A phenylalanine on a helix of cellular retinoic acid-binding protein 1, from Clupeocephala, offered a large aromatic landmark for a 76-residue minibinder. The rest of the site comprised neighboring helical residues and a stretch of loops and strands bearing a second phenylalanine and several charges.

Target sequence: MVDAFCGTWKLVDSQNFDEYMKALGVGFATRQVGNVTKPTVVIEQDGDKVVLKTQSTFRNTEVSAKLGEEFDETTPDDRHVKSTFSMEGDTFVQVQKWDGKETKFVREIKDGKLVATVTFEGVQAVRIYEKA

Starting binder: DVLRRFRRRFRRRLPEVSESDFRIYFRLYLRFYEAVRKYDSEDEAIDAFVFIASFFETVEEAVRFFDKLIRVIESQ

Folding the sequences together gives this model.
């Protein structure tokens, strides 16, 4: 259930994120922004919609959609993608598609922490958030 | 020539910035470019700088962020 993911989560650890961004084609300077930024992720339910907000000193974003419903999203690295939220077992999954490419976000709760695993073309990063 | 190219791209994104603040941004860009030049072309560096700068409300906020960013780049 998405309920377990609801809350305010602050980034406390990031593994291999530079390589993930490089695989996405993100330029050097922009990758350095991603490497130093510790965003806060807010996950909420609004009726049958999931609201996902990302907040940082650099950029704030918000998306809202029903599970299974495709929505448009502009990413912090300025990609214009089609996104879908879903639940796969106990994991909260997001798939972004653009230009025939795809990246997947698998979110799970481990020991009270939000663990987001992001994958693009075999390159995987893990970002760990604690409840604020 | 670099000043002219920087000013054109900077003013396209940030047209309301005072000339005094613009000069601060340009000096900051020069420090930024020295940090990234072995990774990026000058054109890429200008575009990245202006894009990042566009998300700050004041030049002071931008300076604080770029100071941190440049230190991280230089430590690599």
């Amino acid at each position: 259930m998405v309920d377990a993911f609801c809350g305010t989560w602050k980034l406390v650890d990031s593994q291999n994120f530079d390589e993930y961004m490089k695989a996405l084609g993100v330029g050097f300077a922009t990758r350095q922004v991603g490497n130093v930024t510790k965003p806060t992720v807010v996950i909420e339910q609004d009726g049958d919609k999931v609201v996902l907000k990302t907040q940082s000193t650099f950029r704030n974003t918000e998306v809202s959609a029903k599970l299974g419903e495709e929505f448009d999203e502009t990413t912090p690295d300025d990609r214009h993608v089609k996104s879908t939220f879903s639940m796969e077992g106990d994991t909260f999954v997001q798939v972004q598609k653009w230009d025939g490419k795809e990246t997947k976000f698998v979110r799970e709760i481990k020991d009270g922490k939000l663990v987001a695993t992001v994958t693009f073309e075999g390159v995987q990063a893990v970002r760990i958030y604690e409840k604020a | 020539d670099v000043l002219r190219r920087f000013r054109r791209r900077f003013r396209r994104r940030l047209p309301e910035v005072s000339e005094s603040d613009f000069r601060i941004y340009f000096r900051l860009y020069l420090r930024f470019y020295e940090a990234v030049r072995k990774y990026d072309s000058e054109d890429e560096a200008i575009d990245a700088f202006v894009f990042i700068a566009s998300f700050f409300e004041t030049v002071e906020e931008a300076v604080r962020f770029f100071d941190k960013l440049i230190r991280v780049i230089e430590s690599q």

All structures here were predicted, and every verdict on binding was calculated from their interfaces, not measured.

In the starting model, that landmark, target Phe28, lay against binder Val36, Tyr39 and Ile73. Binder Ile52, Phe65 and Leu69 gathered around target Val33, while binder Phe55 rested on target Phe58 and Arg59. Each mutant below was made from the best binder so far, called the parent, and compared with it.

## Mutant 1: p.Asp40Glu

With p.Asp40Glu, computed binding went up. The aspartate, in a binder loop, had only grazed target Phe28 and Ala29. Glutamate hydrogen-bonded to the backbone of both and packed against Phe28, probably because its extra methylene brought the same acidic group within reach. This mutant became the parent.

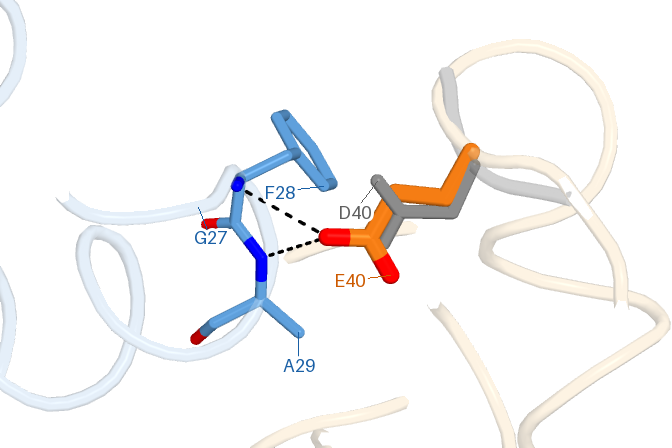
The p.Asp40Glu site, with the old side chain gray, the new one orange, and target Gly27, Phe28 and Ala29 blue. The close-ups each come from a single predicted structure, whose polar contacts are dashed; a bond that most other predictions lack is treated as absent in the text.

## Mutant 2: p.Phe55Arg and p.Phe65Arg

Together, p.Phe55Arg and p.Phe65Arg were predicted to be damaging. On binder helix 3, Arg55 gave up the contact with target Phe58 and put a positive charge beside target Arg59. On helix 4, Arg65 left target Val33 for Thr57 and Phe58, hydrogen-bonding to the Thr57 backbone. Repulsion and lost hydrophobic cover may have outweighed the new contacts, and the parent stayed.

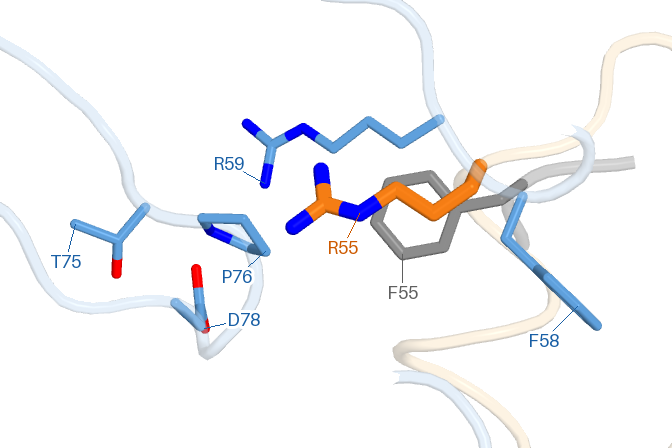
Binder p.Phe55Arg beside target Phe58, Arg59 and Pro76.

## Mutant 3: p.Arg13Lys and p.Tyr39Ile

Predicted affinity fell sharply with p.Arg13Lys and p.Tyr39Ile, and neither was kept. Arg13, on binder helix 1, had formed a salt bridge with target Asp78, whereas the shorter lysine found no lasting partner. Binder loop residue 39 still touched target Phe28 as isoleucine. The missing bridge was the visible loss, though removing the aromatic ring could also have mattered.

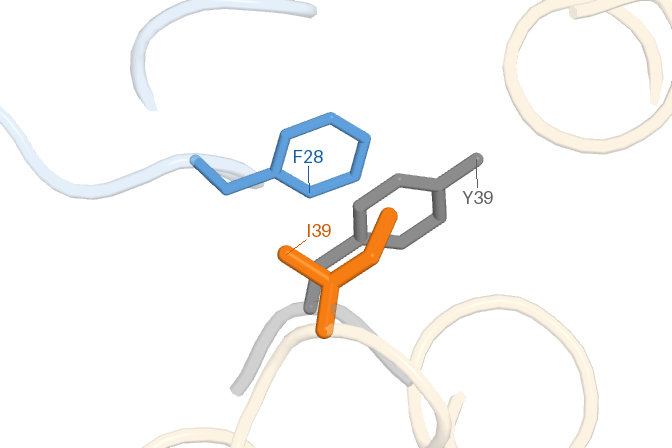
Binder p.Tyr39Ile next to target Phe28.

## Mutant 4: p.Lys68His and p.Val72Ile

The helix 4 mutations p.Lys68His and p.Val72Ile were predicted to be tolerated. Histidine lost the lysine's glancing contact with target Val36, and isoleucine leaned on that residue as valine had. With little changed at the interface, the parent was retained.

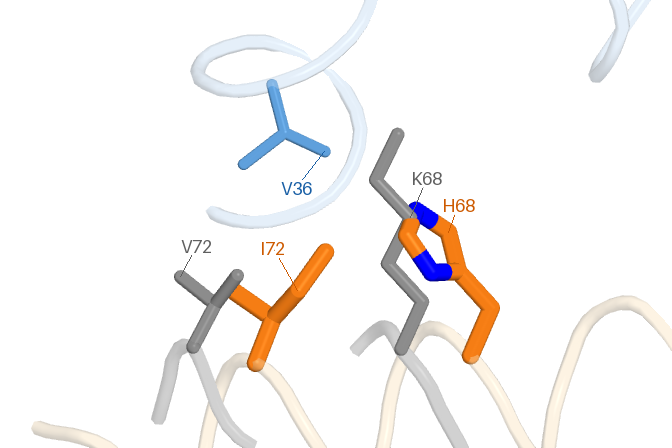
Binder p.Val72Ile and p.Lys68His around target Val36.

## Mutant 5: p.Phe51Lys

Computed binding went down with p.Phe51Lys. The phenylalanine on binder helix 3 had lain against target Asp78, and lysine made a salt bridge with it instead. Pairing charges costs them some of their hydration, and this pair apparently did not repay the loss of the ring. The mutation was dropped.

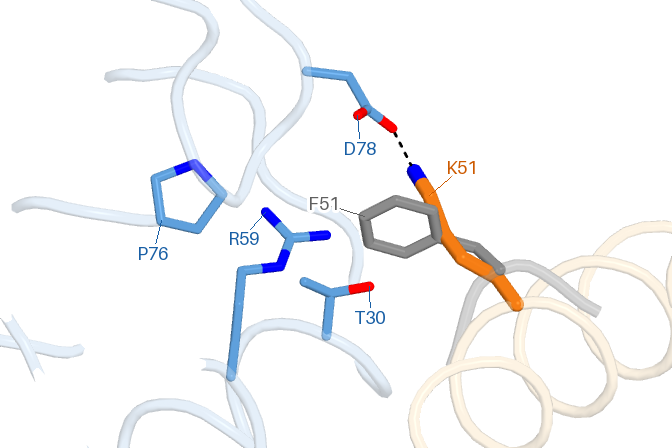
Binder p.Phe51Lys among target Thr30, Arg59, Pro76 and Asp78.

## Mutant 6: p.Phe55Asn and p.Ser75Ala

The combination of p.Phe55Asn and p.Ser75Ala was predicted to be advantageous. Binder Asn55 stayed against target Phe58 and replaced packing on target Arg59 with a hydrogen bond, a natural role for a neutral amide. Binder residue 75, on helix 4, had no stable target contact in either form. That made Asn55 the likelier contributor, although it was not tested alone. Both mutations entered the parent.

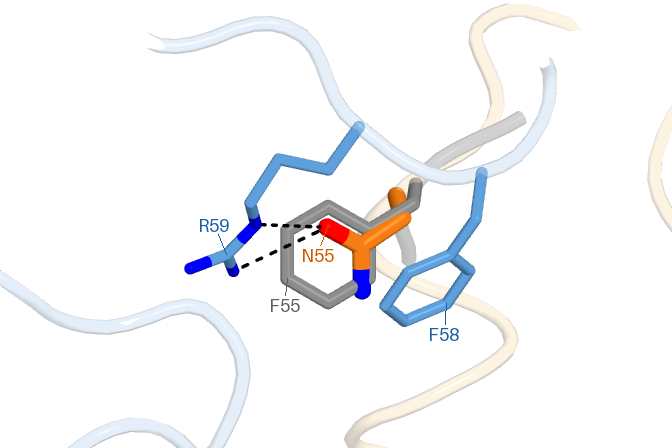
Binder p.Phe55Asn with target Phe58 and Arg59.

## Mutant 7: p.Phe51Lys and p.Asn55Arg

When p.Phe51Lys was paired with p.Asn55Arg, predicted affinity fell. Binder Lys51 again traded ring packing for a salt bridge with target Asp78. Binder Arg55 touched target Phe58 and Arg59, but set like charges together where a hydrogen bond had been. Either change could have hurt, and neither was carried forward.

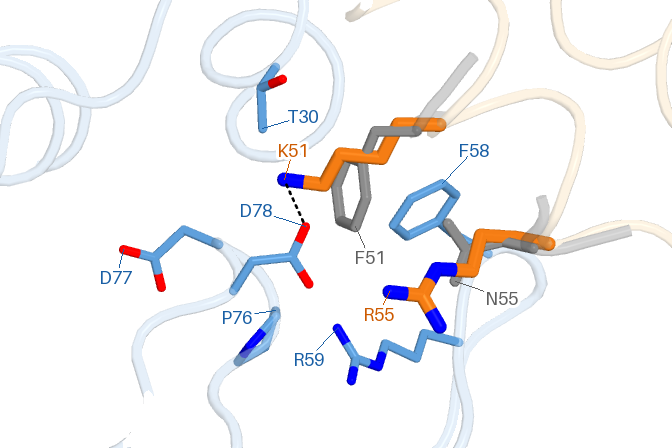
Binder p.Phe51Lys and p.Asn55Arg near target Phe58, Arg59 and Asp78.

## Mutant 8: p.Glu40Pro

The loop mutation p.Glu40Pro was predicted to be severely damaging and was discarded. Glutamate had held the backbone of target Phe28 and Ala29; with proline, the binder could not be placed reliably. Proline lacks the carboxylate and restricts backbone shape, so lost hydrogen bonds and a distorted loop were both plausible causes.

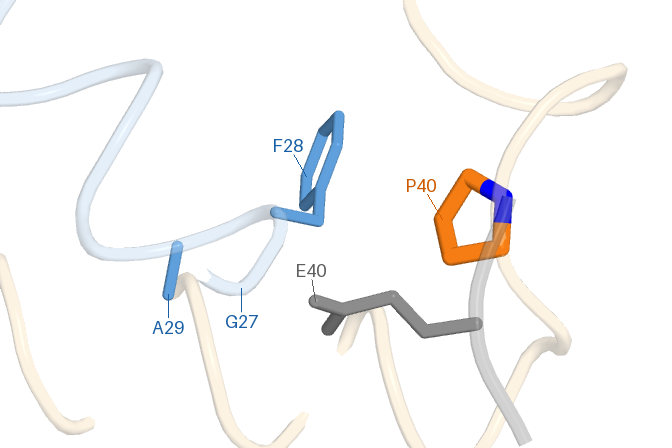
Binder p.Glu40Pro alongside target Gly27, Phe28 and Ala29.

## Mutant 9: p.Ala48Leu and p.Ile52Leu

Computed binding went down steeply with p.Ala48Leu and p.Ile52Leu, both on helix 3. In the parent, Ala48 had brushed target Ala29 and Thr30, and Ile52 had sat against target Ala29 and Val33. The mutant's placement was too uncertain to read contacts from, leaving crowding as only a guess. The parent stood.

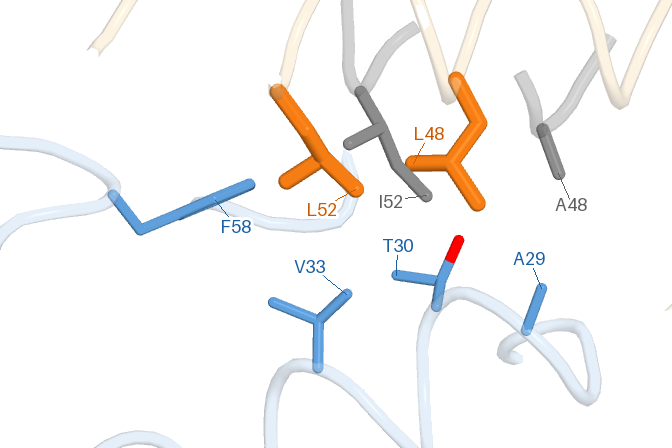
Binder p.Ile52Leu and p.Ala48Leu with target Ala29, Thr30, Val33 and Phe58.

## Mutant 10: p.Ala48Val

Predicted affinity held roughly steady with p.Ala48Val, which was not adopted. Valine turned alanine's faint touch on target Ala29 into real packing, but binder Glu40 stopped packing against target Phe28. The gain and loss may have canceled.

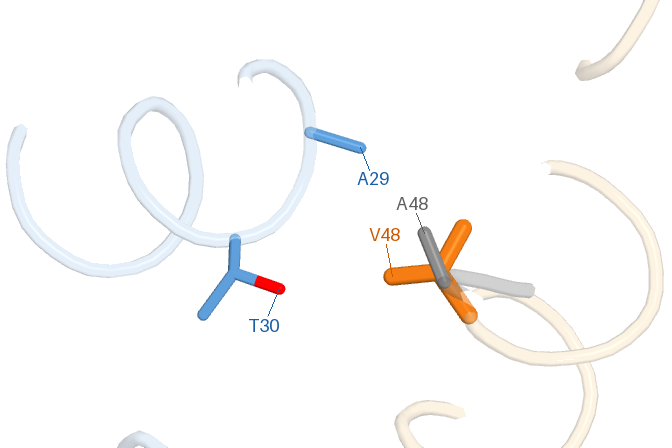
Binder p.Ala48Val facing target Ala29 and Thr30.

## Mutant 11: p.Phe51Leu and p.Ile52Val

With p.Phe51Leu and p.Ile52Val, predicted affinity fell a long way. Binder Leu51 still met target Asp78, but the shortened residue 52 left target Ala29 and Val33 for Phe58. Withdrawal from the target helix, perhaps compounded by losing the ring, offered a reasonable explanation. Both mutations were set aside.

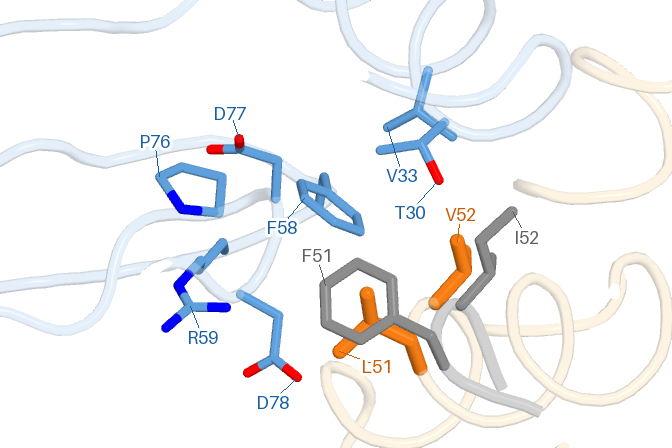
Binder p.Phe51Leu and p.Ile52Val near target Val33, Phe58 and Asp78.

## Mutant 12: p.Phe51His

On its own, p.Phe51His was predicted to be tolerated. Histidine preserved the packing against target Asp78 and added a hydrogen bond to the backbone of target Pro76. Set beside the lysine result, this suggested that a flat ring suited the position. The parent kept its phenylalanine.

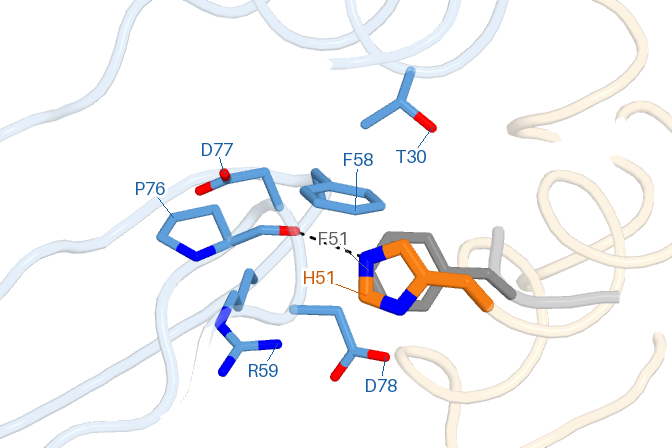
Binder p.Phe51His beside target Pro76, Asp77 and Asp78.

## Mutant 13: p.Asn55Arg

Computed binding went down with p.Asn55Arg alone, so asparagine remained. Contact with target Phe58 survived, but the hydrogen bond to target Arg59 gave way to a close approach of positive charges. This isolated a penalty that the earlier paired mutations had only suggested.

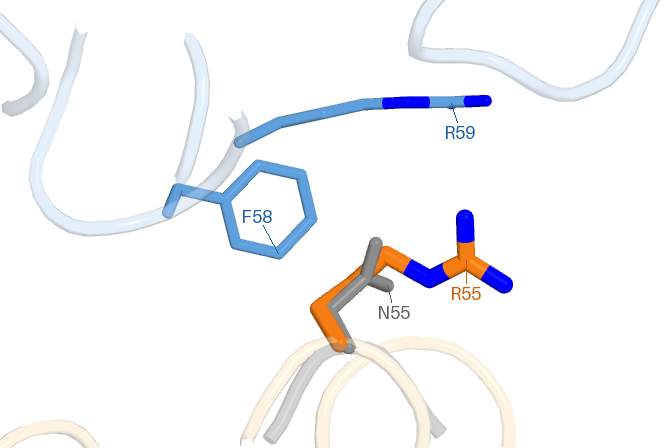
Binder p.Asn55Arg opposite target Phe58 and Arg59.

## Mutant 14: p.Phe51Arg and p.Ile52Phe

The pair p.Phe51Arg and p.Ile52Phe was predicted to be damaging and was not kept. Binder Arg51 stayed against target Asp78 and hydrogen-bonded to target Thr30, while Phe52 extended its position's reach from target Ala29 and Val33 to Thr30 and Phe58. However, binder Asn55 lost its hydrogen bond to target Arg59, hinting that the new side chains had unsettled their neighbor.

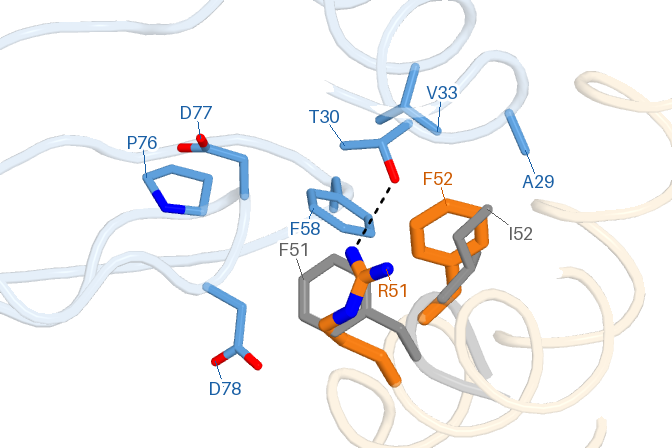
Binder p.Ile52Phe and p.Phe51Arg amid target Ala29, Thr30, Val33, Phe58 and Asp78.

## Mutant 15: p.Ile52Met and p.Glu61Lys

Predicted affinity rose with p.Ile52Met and p.Glu61Lys, and this mutant became the parent. Binder Met52 retained target Ala29 and Val33 and added Thr30 and Phe58, as phenylalanine had, but here the Asn55 hydrogen bond survived. A flexible chain may have fitted the space more easily.

Elsewhere, packing grew at target Pro76 and Arg59 and thinned at target Phe28, Gln32 and Val36. Binder residue 61, on helix 4, made no persistent target contact before or after, but an effect of its charge reversal could not be excluded.

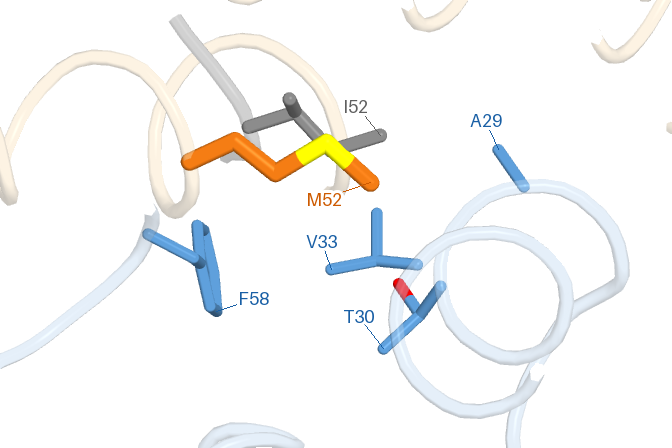
Binder p.Ile52Met among target Ala29, Thr30, Val33 and Phe58.

## Mutant 16: p.Arg13Met and p.Phe56Trp

After p.Arg13Met and p.Phe56Trp, computed binding went down heavily. Uncharged Met13 lost the salt bridge to target Asp78. Trp56, in a binder loop, added target Thr57 to the existing Phe58 contact, but binder Met52 came away from target Ala29, Thr30 and Val33. Either loss could have contributed, and the parent was unchanged.

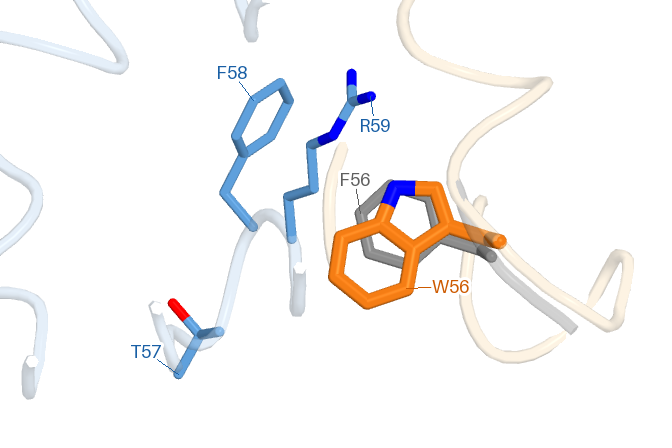
Binder p.Phe56Trp by target Thr57, Phe58 and Arg59.

## Mutant 17: p.Phe51Leu and p.Leu69Met

Combining p.Phe51Leu with p.Leu69Met was predicted to be highly damaging. Binder Leu51 kept target Asp78 but lost Pro76, and Met69 on helix 4 merely skimmed target Ala29 and Val33, where leucine had packed against Val33. The hydrogen bond from binder Asn55 to target Arg59 also vanished. The fit seemed looser in several places, and both mutations were dropped.

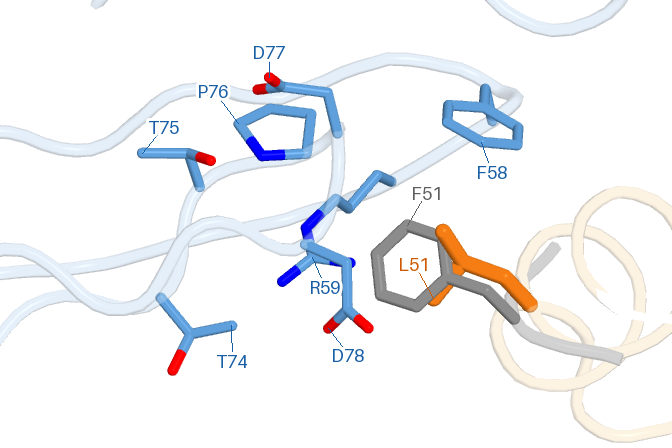
Binder p.Phe51Leu near target Arg59, Pro76 and Asp78.

## Mutant 18: p.Phe51Val and p.Asn55Met

Predicted affinity fell with p.Phe51Val and p.Asn55Met, leaving the parent in place. The small valine touched target Asp78 but no longer Pro76. Methionine lay against target Arg59 and Pro76, without asparagine's hydrogen bond or its contact with target Phe58. Binder Met52 also lost target Ala29, Thr30 and Val33, suggesting that the disturbance spread along helix 3.

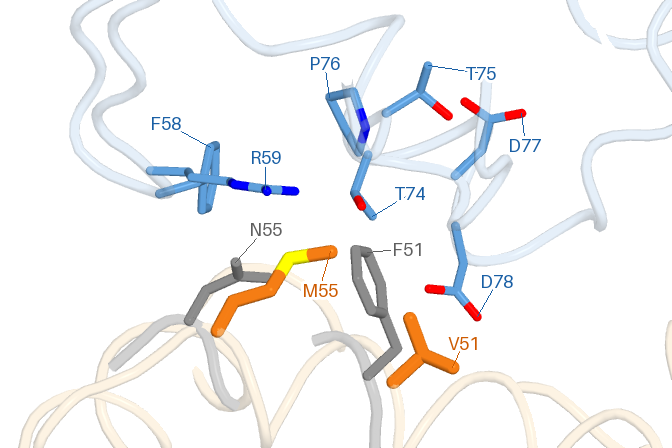
Binder p.Phe51Val and p.Asn55Met with target Phe58, Arg59, Pro76 and Asp78.

## Mutant 19: p.Phe65Arg and p.Leu69Val

With p.Phe65Arg and p.Leu69Val, computed binding went down sharply. Binder Arg65 abandoned target Val33, stayed on Phe58 and hydrogen-bonded to the Thr57 backbone. Binder Val69 kept target Val33 and gained Phe58, but binder Met52 lost target Ala29, Thr30 and Phe58. A charge and a shorter side chain probably rearranged this hydrophobic cluster, and neither was retained.

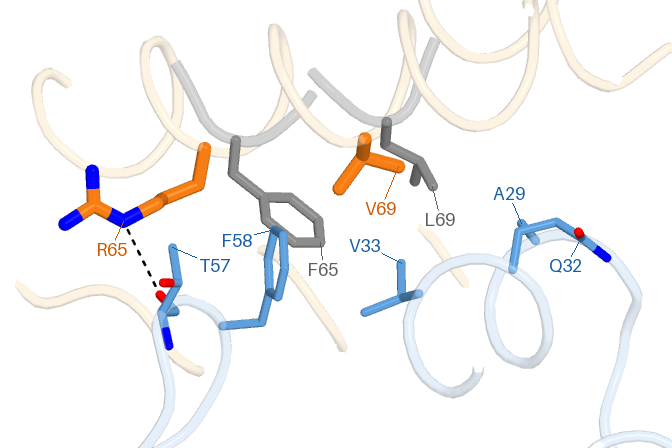
Binder p.Phe65Arg and p.Leu69Val around target Val33, Thr57 and Phe58.

## What the predictions favored

The best design was mutant 15, carrying p.Asp40Glu, p.Ile52Met, p.Phe55Asn, p.Glu61Lys and p.Ser75Ala. Its predicted affinity was far above that of the starting binder, and its interface was modelled with confidence.

Final binder: DVLRRFRRRFRRRLPEVSESDFRIYFRLYLRFYEAVRKYESEDEAIDAFVFMASNFETVEKAVRFFDKLIRVIEAQ

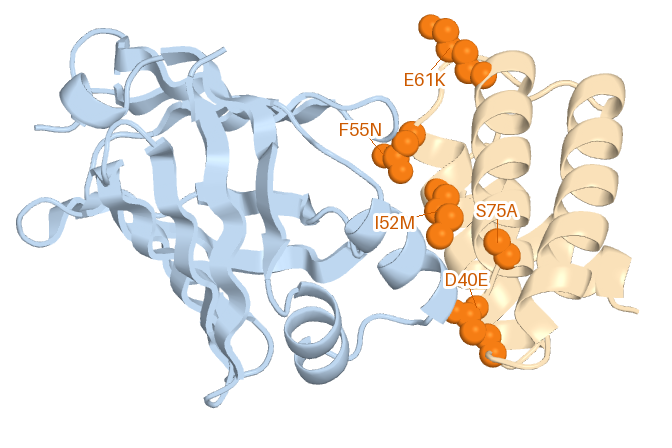
The whole final complex, with the target pale blue, the binder pale orange, and side chains that differ from the start as orange spheres.

The predictions favored a hydrophobic center over target Val33 and Phe58, built from a long, flexible methionine at binder position 52 with Phe56, Phe65 and Leu69 around it. Binder Tyr39 and Ile73 covered target Phe28, and a flat ring at binder position 51, phenylalanine or histidine, suited target Pro76 and Asp78.

Around that center, they favored polar side chains of suitable reach: glutamate at 40 for the backbone of target Phe28 and Ala29, neutral asparagine at 55 for target Arg59, and arginine at 13 for target Asp78. The preferences at 13, 52, 65 and 69 were less certain, since those positions only changed alongside others.

The models argued against proline at 40, arginine at 55 and lysine at 51. More tentatively, they disfavored aliphatic residues at 51, a charge at 65 and shorter side chains at 52 or 69. New contacts seldom raised predicted affinity when they displaced the central packing or cost one of the polar anchors.